Designing a nanobody against ribosomal protein uL23

A glutamate sits on a loop of the target, directly after a leucine and a tyrosine at the end of a helix, placing a charged group beside a hydrophobic patch. The target is the large ribosomal subunit protein uL23 from TACK group archaea, possibly just one domain of it, and the binder is a nanobody of 120 residues.

Target sequence: MRPEDAIRVIKRPLVTEKTYDPIEKQNKITFIVKEKANKKQIADAIETLYEVEVQSVNTARTVYGKKAYVKLAPASSAADLGSRLGLV

Starting binder sequence: QLQLVETGGGLVKPGGSLRLSCVVSGFTGVQIWNAWVRQAPGKELEWVSDIGIRRGRIYYADSVKGRFTISTDNAKNTLYLQMSSLKPEDTAVYYCARLVIDLGLPYYYWGQGTQVTVSS

The two are predicted to dock like this:
Amino acid sequence: MRPEDAIRVIKRPLVTEKTYDPIEKQNKITFIVKEKANKKQIADAIETLYEVEVQSVNTARTVYGKKAYVKLAPASSAADLGSRLGLV
Amino acid sequence: QLQLVETGGGLVKPGGSLRLSCVVSGFTGVQIWNAWVRQAPGKELEWVSDIGIRRGRIYYADSVKGRFTISTDNAKNTLYLQMSSLKPEDTAVYYCARLVIDLGLPYYYWGQGTQVTVSS
Repeated sequence: MRPEDAIRVIKRPLVTEKTYDPIEKQNKITFIVKEKANKKQIADAIETLYEVEVQSVNTARTVYGKKAYVKLAPASSAADLGSRLGLV
Repeated sequence: QLQLVETGGGLVKPGGSLRLSCVVSGFTGVQIWNAWVRQAPGKELEWVSDIGIRRGRIYYADSVKGRFTISTDNAKNTLYLQMSSLKPEDTAVYYCARLVIDLGLPYYYWGQGTQVTVSS
């Protein structure tokens, strides 16, 4: 996936009281994503943009749009990525 | 703040070659991708090529595959586009761009462009 396509899939990170602790404790970062994006597209986009390895993606529809809960593989650190992105 | 400066444009005959350079200076956010984009007279912007900063993954537009080569020199913080077998259709202003993540959001920083003219 090209980086230009990846930025259309991943709209923005989401940091709330409930998404903050999982970064450190569960190796997970939460994003708002394109409504029609499937889990594979979300994983590919995150791996492209941030050059990390994704273990799994779970999604939910919310009032904010579609959330993606992105768990990174052990070789990647959500805490490091969150710090690089200015989230923590 | 990030600044990008393109050089190496000029007039070249069909079948010729040019190498474009883009020197990047300054610091902002997390820099993740480089791109070349061009705009021919009277046309919209056309993406040409990408190269990833961390892993060096490369993409080319079909219109330039096999003729253009994107590369970087990290020691000089410089992006290159080697253009070969140039055609009149390659005539455009060429821009370099860098994709940066700042506060979790993607931004492109652009150079001012360098003119490439392919003509007899």

Numbering is sequential along each chain and follows no antibody scheme. All structures here are predicted, and effects on binding are computed from them rather than measured.

In the starting model, the binder's CDR2 loop meets that glutamate, Glu51, and the target's first three residues. CDR1 lies against the target's Pro3, Thr48, Leu49 and Arg84, while CDR3 reaches its Glu4, Ile7, Tyr50 and Leu85. Each design makes one substitution in the parent sequence, meaning the best design so far, and is compared with it.

We begin with P106L in CDR3, where proline rests on the target's Ile7. This change in the binder is predicted to weaken binding. Leucine lies against the target's Glu4 instead. The binder's Gln31 gains contacts, but its Ile32, Tyr59 and Ile101 each give up some packing, so leucine may shift how the binder sits.

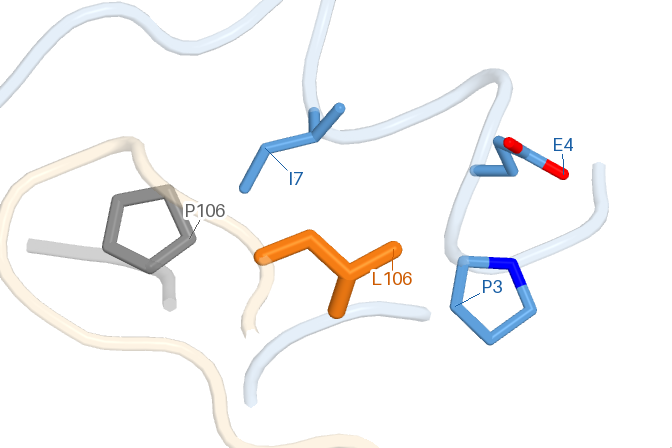
P106L, with the old side chain in gray, the new one in orange, and the target's Pro3, Glu4 and Ile7 in blue. Here and below, any dashes link polar atoms that lie close in one sampled model; the description keeps to bonds found in a majority of the models.

In CDR1, V30T replaces a valine that lies against the target's Arg84. The substitution is about neutral for predicted affinity, and valine stays. Threonine, similar in shape, keeps the contact and adds a hydrogen bond to the Arg84 backbone. That bond may only repay the cost of taking a hydroxyl group out of water.

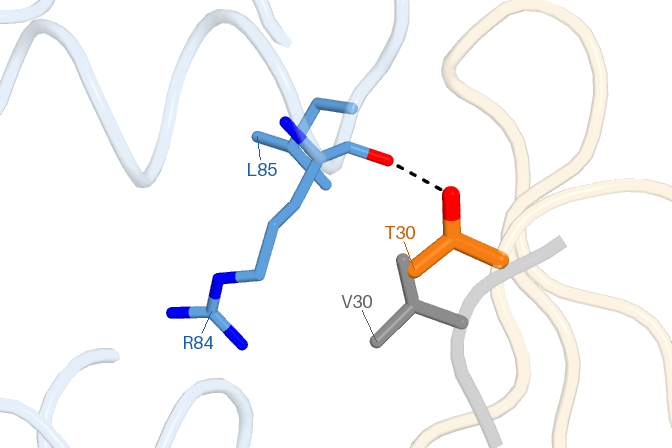
V30T beside the target's Arg84 and Leu85.

L99W changes a CDR3 leucine in contact with the target's Ile7. The variant is expected to associate far less readily than the parent sequence. Tryptophan touches both Ile7 and Glu4 of the target, but the binder's Tyr59 loses its packing on the target's first three residues. The large ring probably disturbs the fit nearby.

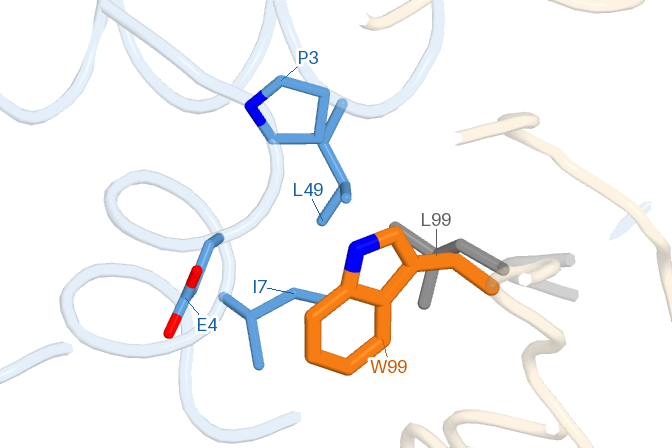
L99W with the target's Pro3, Glu4, Ile7 and Leu49.

Consider R54Y in CDR2, where arginine touches the target's Glu51, bonds to it through the binder backbone, and sits near the like charge of the target's Arg84. Modelled binding hardly moves, so arginine stays. Tyrosine keeps the Glu51 contacts and packs against Arg84. Any relief of repulsion may be offset by packing lost at the binder's Tyr59 and Ile101.

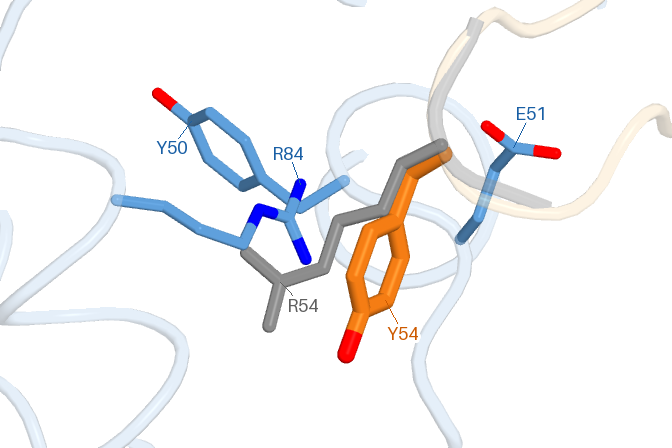
R54Y near the target's Tyr50, Glu51 and Arg84, with the old binder laid onto the new pose.

Y59W alters a CDR2 tyrosine that covers the target's Met1, Arg2 and Pro3 and hydrogen-bonds to the Met1 backbone. Tryptophan here weakens predicted binding. It still touches Met1 and Arg2, but the hydrogen bond and the Pro3 contact are gone. New contacts elsewhere apparently do not make up for the fit of the phenol ring.

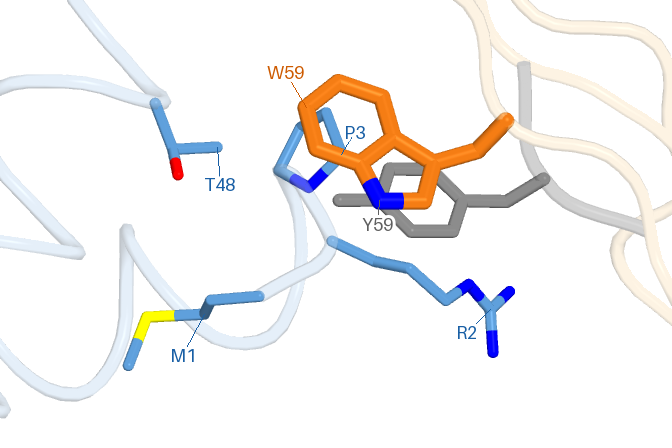
Y59W with the target's Met1, Arg2, Pro3 and Thr48.

Y59V puts a short, branched side chain in place of the same ring at the target's amino terminus. The substitution greatly reduces computed affinity. The model finds no reliable placement for the binder, so there are no new contacts to read. Valine presumably cannot span those three residues, and its side chain offers no hydrogen bond.

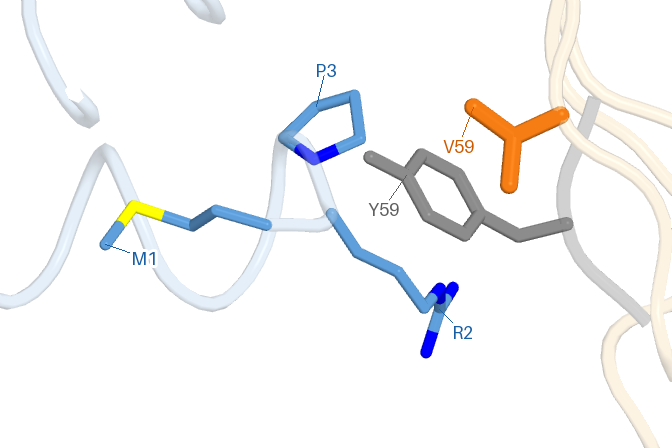
Y59V beside the target's Met1, Arg2 and Pro3.

Y59Q exchanges that tyrosine, with its bond to the target's Met1, for a flexible amide. This variant is predicted to associate far less readily than the parent sequence, and its placement is also uncertain. Glutamine can form hydrogen bonds, so polarity alone seems insufficient. Together, the three replacements suggest that both the ring and its hydroxyl matter.

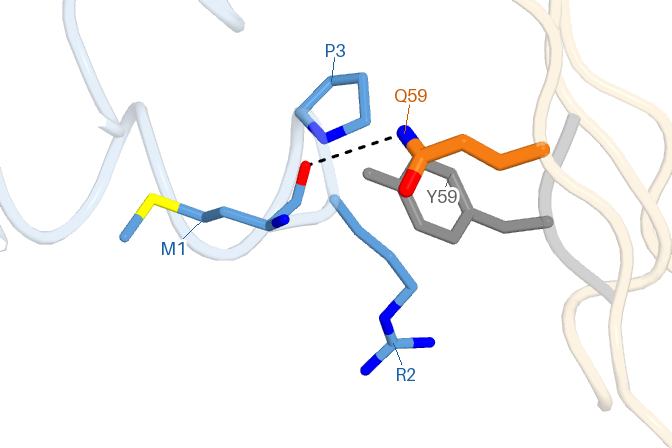
Y59Q beside the target's Met1, Arg2 and Pro3.

Now take R57K in CDR2, where arginine only grazes the target's Met1 and Thr48. It tends to leave modelled binding alone and is not kept. Lysine merely brushes the target's Glu51. One long, positive side chain replaces another, and neither appears to contribute much.

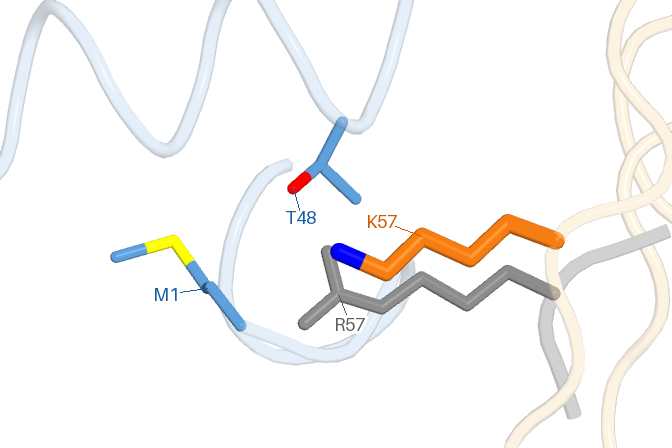
R57K near the target's Met1 and Thr48.

R57H puts a compact ring in place of the same loosely engaged arginine. This change in the binder strengthens predicted binding and enters the parent sequence. Histidine packs against the target's Glu51 and hydrogen-bonds to it through both backbone and side chain. The binder's Trp33 also reaches Glu51, while its Val30 leaves the target's Arg84. The ring probably settles against the glutamate more snugly than arginine or lysine does.

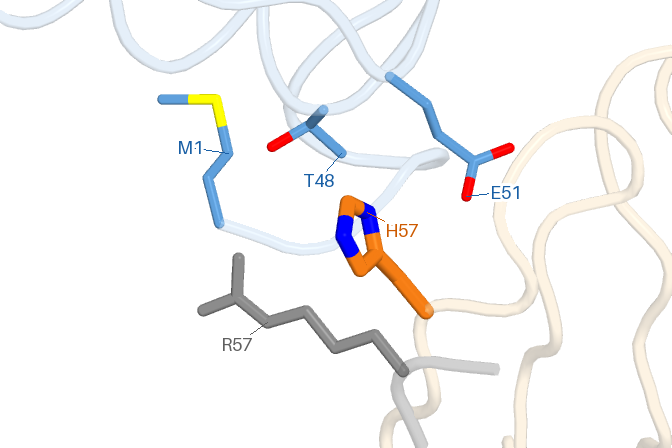
R57H with the target's Met1, Thr48 and Glu51.

Next door, G56N adds a side chain to a CDR2 glycine whose backbone bonds to the target's Glu51. The substitution sharply reduces predicted affinity. No trustworthy complex emerges, so contacts cannot explain the loss. Glycine may allow a tight turn around the glutamate, with little room for anything larger.

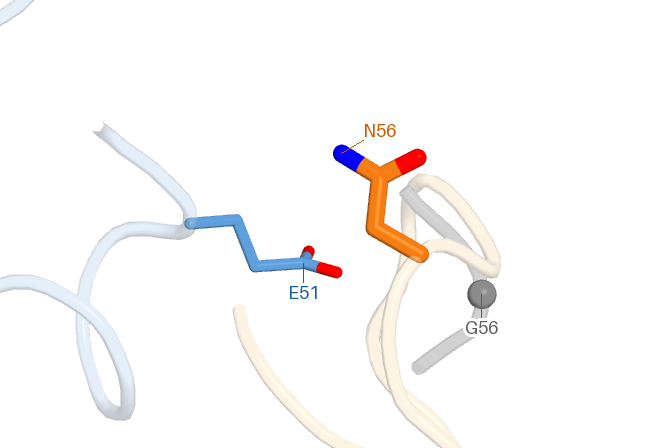
G56N beside the target's Glu51.

D50E lengthens a CDR2 aspartate that forms a salt bridge with the target's Arg2 and touches its Pro3. The variant is expected to associate much less readily than the parent sequence. Glutamate keeps the Pro3 contact but loses the salt bridge and comes close to the target's Glu4. One extra methylene seems to carry the charge from an attractive position to a repulsive one.

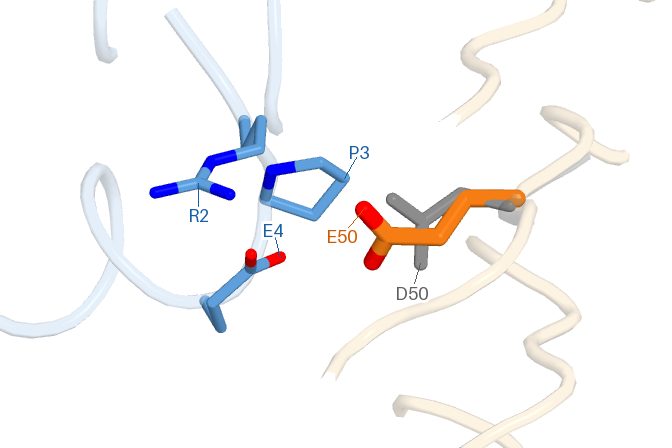
D50E with the target's Arg2, Pro3 and Glu4.

Consider L99V, which shortens the CDR3 leucine resting on the target's Ile7. It worsens computed binding greatly, leaving no dependable arrangement to inspect. Valine may fall short of Ile7. Since tryptophan also fares badly, the position appears to need something close to leucine in size and shape.

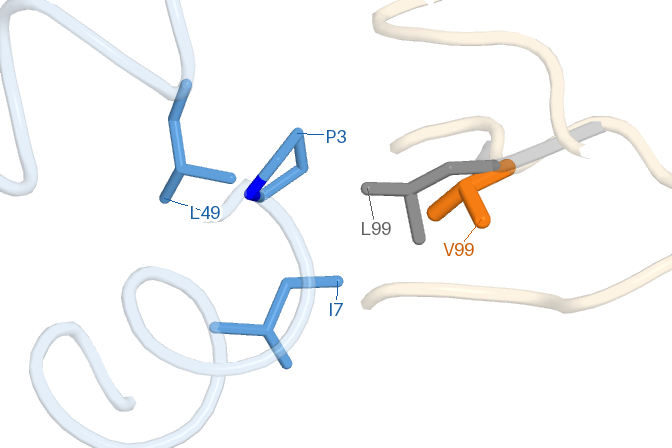
L99V with the target's Pro3, Ile7 and Leu49.

P106Y returns to the CDR3 proline that also touches the target's Ile7. Tyrosine here is predicted to strengthen binding, and it joins His57 in the parent sequence. It keeps the Ile7 contact, extends to the target's Leu49 and hydrogen-bonds to the target's Tyr50. The ring likely covers more of the hydrophobic patch, outweighing the loss of the side-chain bond from the binder's His57 to the target's Glu51.

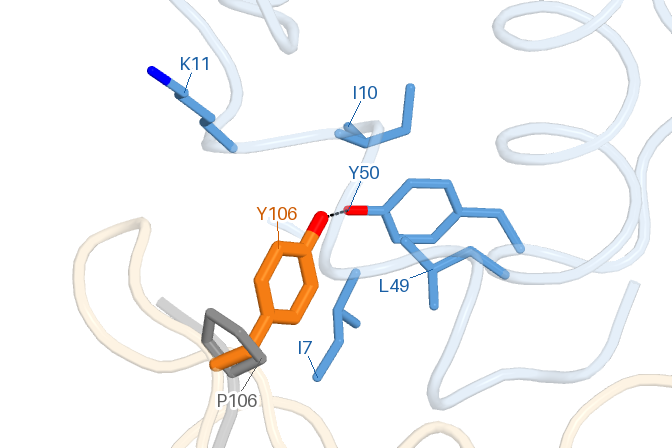
P106Y among the target's Ile7, Ile10, Lys11, Leu49 and Tyr50.

G52N changes a CDR2 glycine that lies just within reach of the target's Glu51. The substitution reduces modelled affinity by a wide margin. The binder cannot be placed with confidence, so the cause is uncertain. A residue with little direct contact may still matter by giving its loop room to take shape.

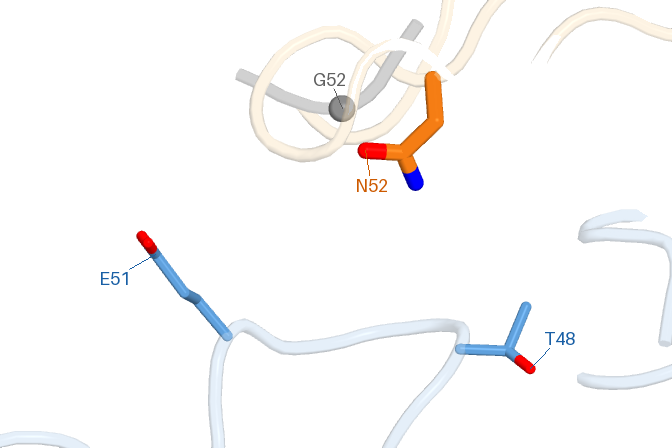
G52N near the target's Thr48 and Glu51.

In CDR1, I32L replaces an isoleucine that by now only skims the target's Leu49, Tyr50, Glu51 and Arg84. The variant is predicted to associate more readily than the parent sequence and takes its place. Leucine packs against Leu49 and Tyr50, with other contacts unchanged. The two side chains are isomers, so the gain probably comes from moving the branch one carbon outward.

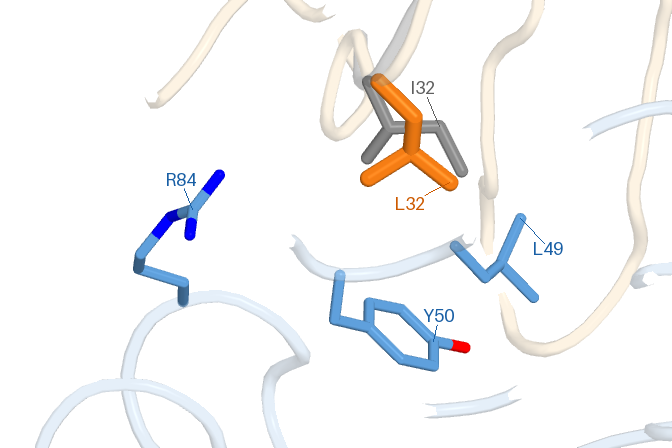
I32L with the target's Leu49, Tyr50 and Arg84.

Now take Y106P, which restores proline where the binder's tyrosine touches the target's Ile7 and Leu49 and bonds to its Tyr50. Predicted binding worsens, and tyrosine stays. Proline holds only Ile7, and the binder's Ile101 comes off the target's Pro13. The reversal suggests that tyrosine's wider reach still matters with Leu32 in the binder.

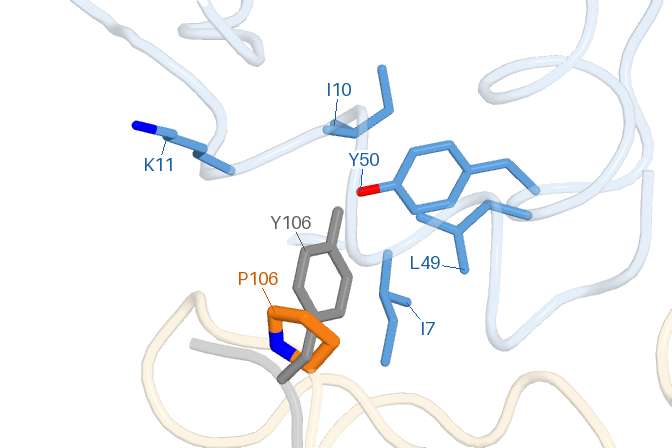
Y106P among the target's Ile7, Ile10, Lys11, Leu49 and Tyr50.

L32M puts an unbranched chain where the CDR1 leucine meets the target's Leu49 and Tyr50. This change greatly weakens computed binding. Methionine touches the same two residues, and the binder's Tyr59 even gains contact with the target's Thr48, so the contacts do not explain the result. Methionine's greater flexibility is one possible cost.

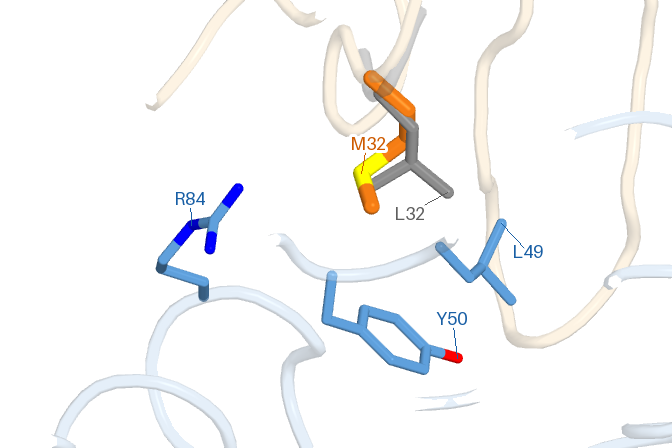
L32M with the target's Leu49, Tyr50 and Arg84.

Y106L puts an aliphatic side chain in place of the CDR3 ring that engages the target's Ile7, Leu49 and Tyr50. The substitution strongly reduces predicted affinity. Leucine makes only glancing contact with those residues and the target's Ile10, and the binder's Leu32 loses its hold on Leu49. As with P106L, hydrophobicity seems insufficient without a suitable shape.

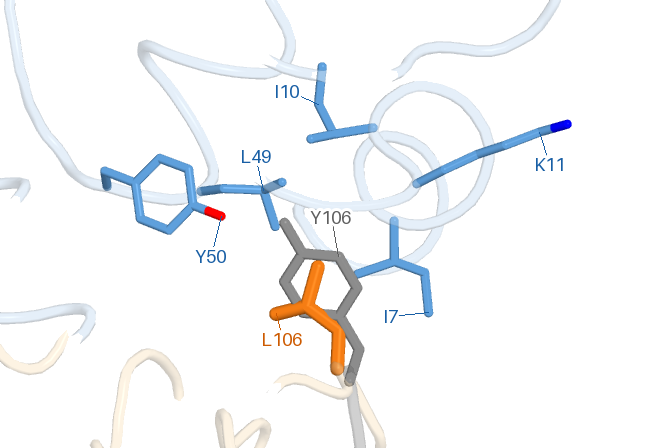
Y106L among the target's Ile7, Ile10, Lys11, Leu49 and Tyr50.

The best design overall carries I32L, R57H and P106Y. It is predicted to bind far better than the starting design, and its interface is modelled with confidence.

Final binder sequence: QLQLVETGGGLVKPGGSLRLSCVVSGFTGVQLWNAWVRQAPGKELEWVSDIGIRRGHIYYADSVKGRFTISTDNAKNTLYLQMSSLKPEDTAVYYCARLVIDLGLYYYYWGQGTQVTVSS

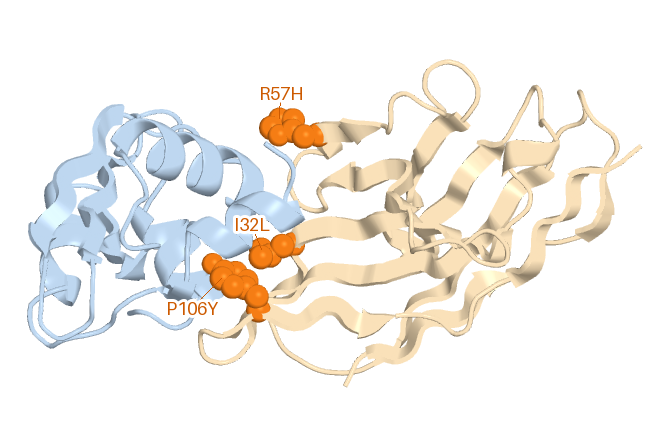
The whole final complex, with the target in pale blue, the binder in pale orange and the side chains that differ from the start as orange spheres.

The predictions favor a binder that engages three parts of this target. Around the target's Glu51, they favor a CDR2 loop that offers backbone hydrogen bonds from residues 53 through 57, with glycine at 52 and 56 and a histidine at 57 packed against the glutamate. At the target's amino terminus, they favor the binder's Asp50, whose short acidic side chain pairs with the target's Arg2, and its Tyr59, which supplies both a ring and a hydrogen bond. On the patch formed by the target's Ile7, Leu49 and Tyr50, they favor leucine at binder positions 32 and 99 and tyrosine at 106. The binder's Trp33, Trp47 and Ile101 also pack in the modelled interface, though no substitution tests them.

Binder positions 30 and 54 tolerate the replacements tried, without predicted gain. The predictions argue against asparagine at either glycine, a longer acid at 50, tryptophan, valine or glutamine at 59, tryptophan or valine at 99, methionine at 32, and leucine or a return to proline at 106. Keeping charge or hydrophobicity is often not enough here, because the modelled interface is sensitive to the length and branching of a side chain.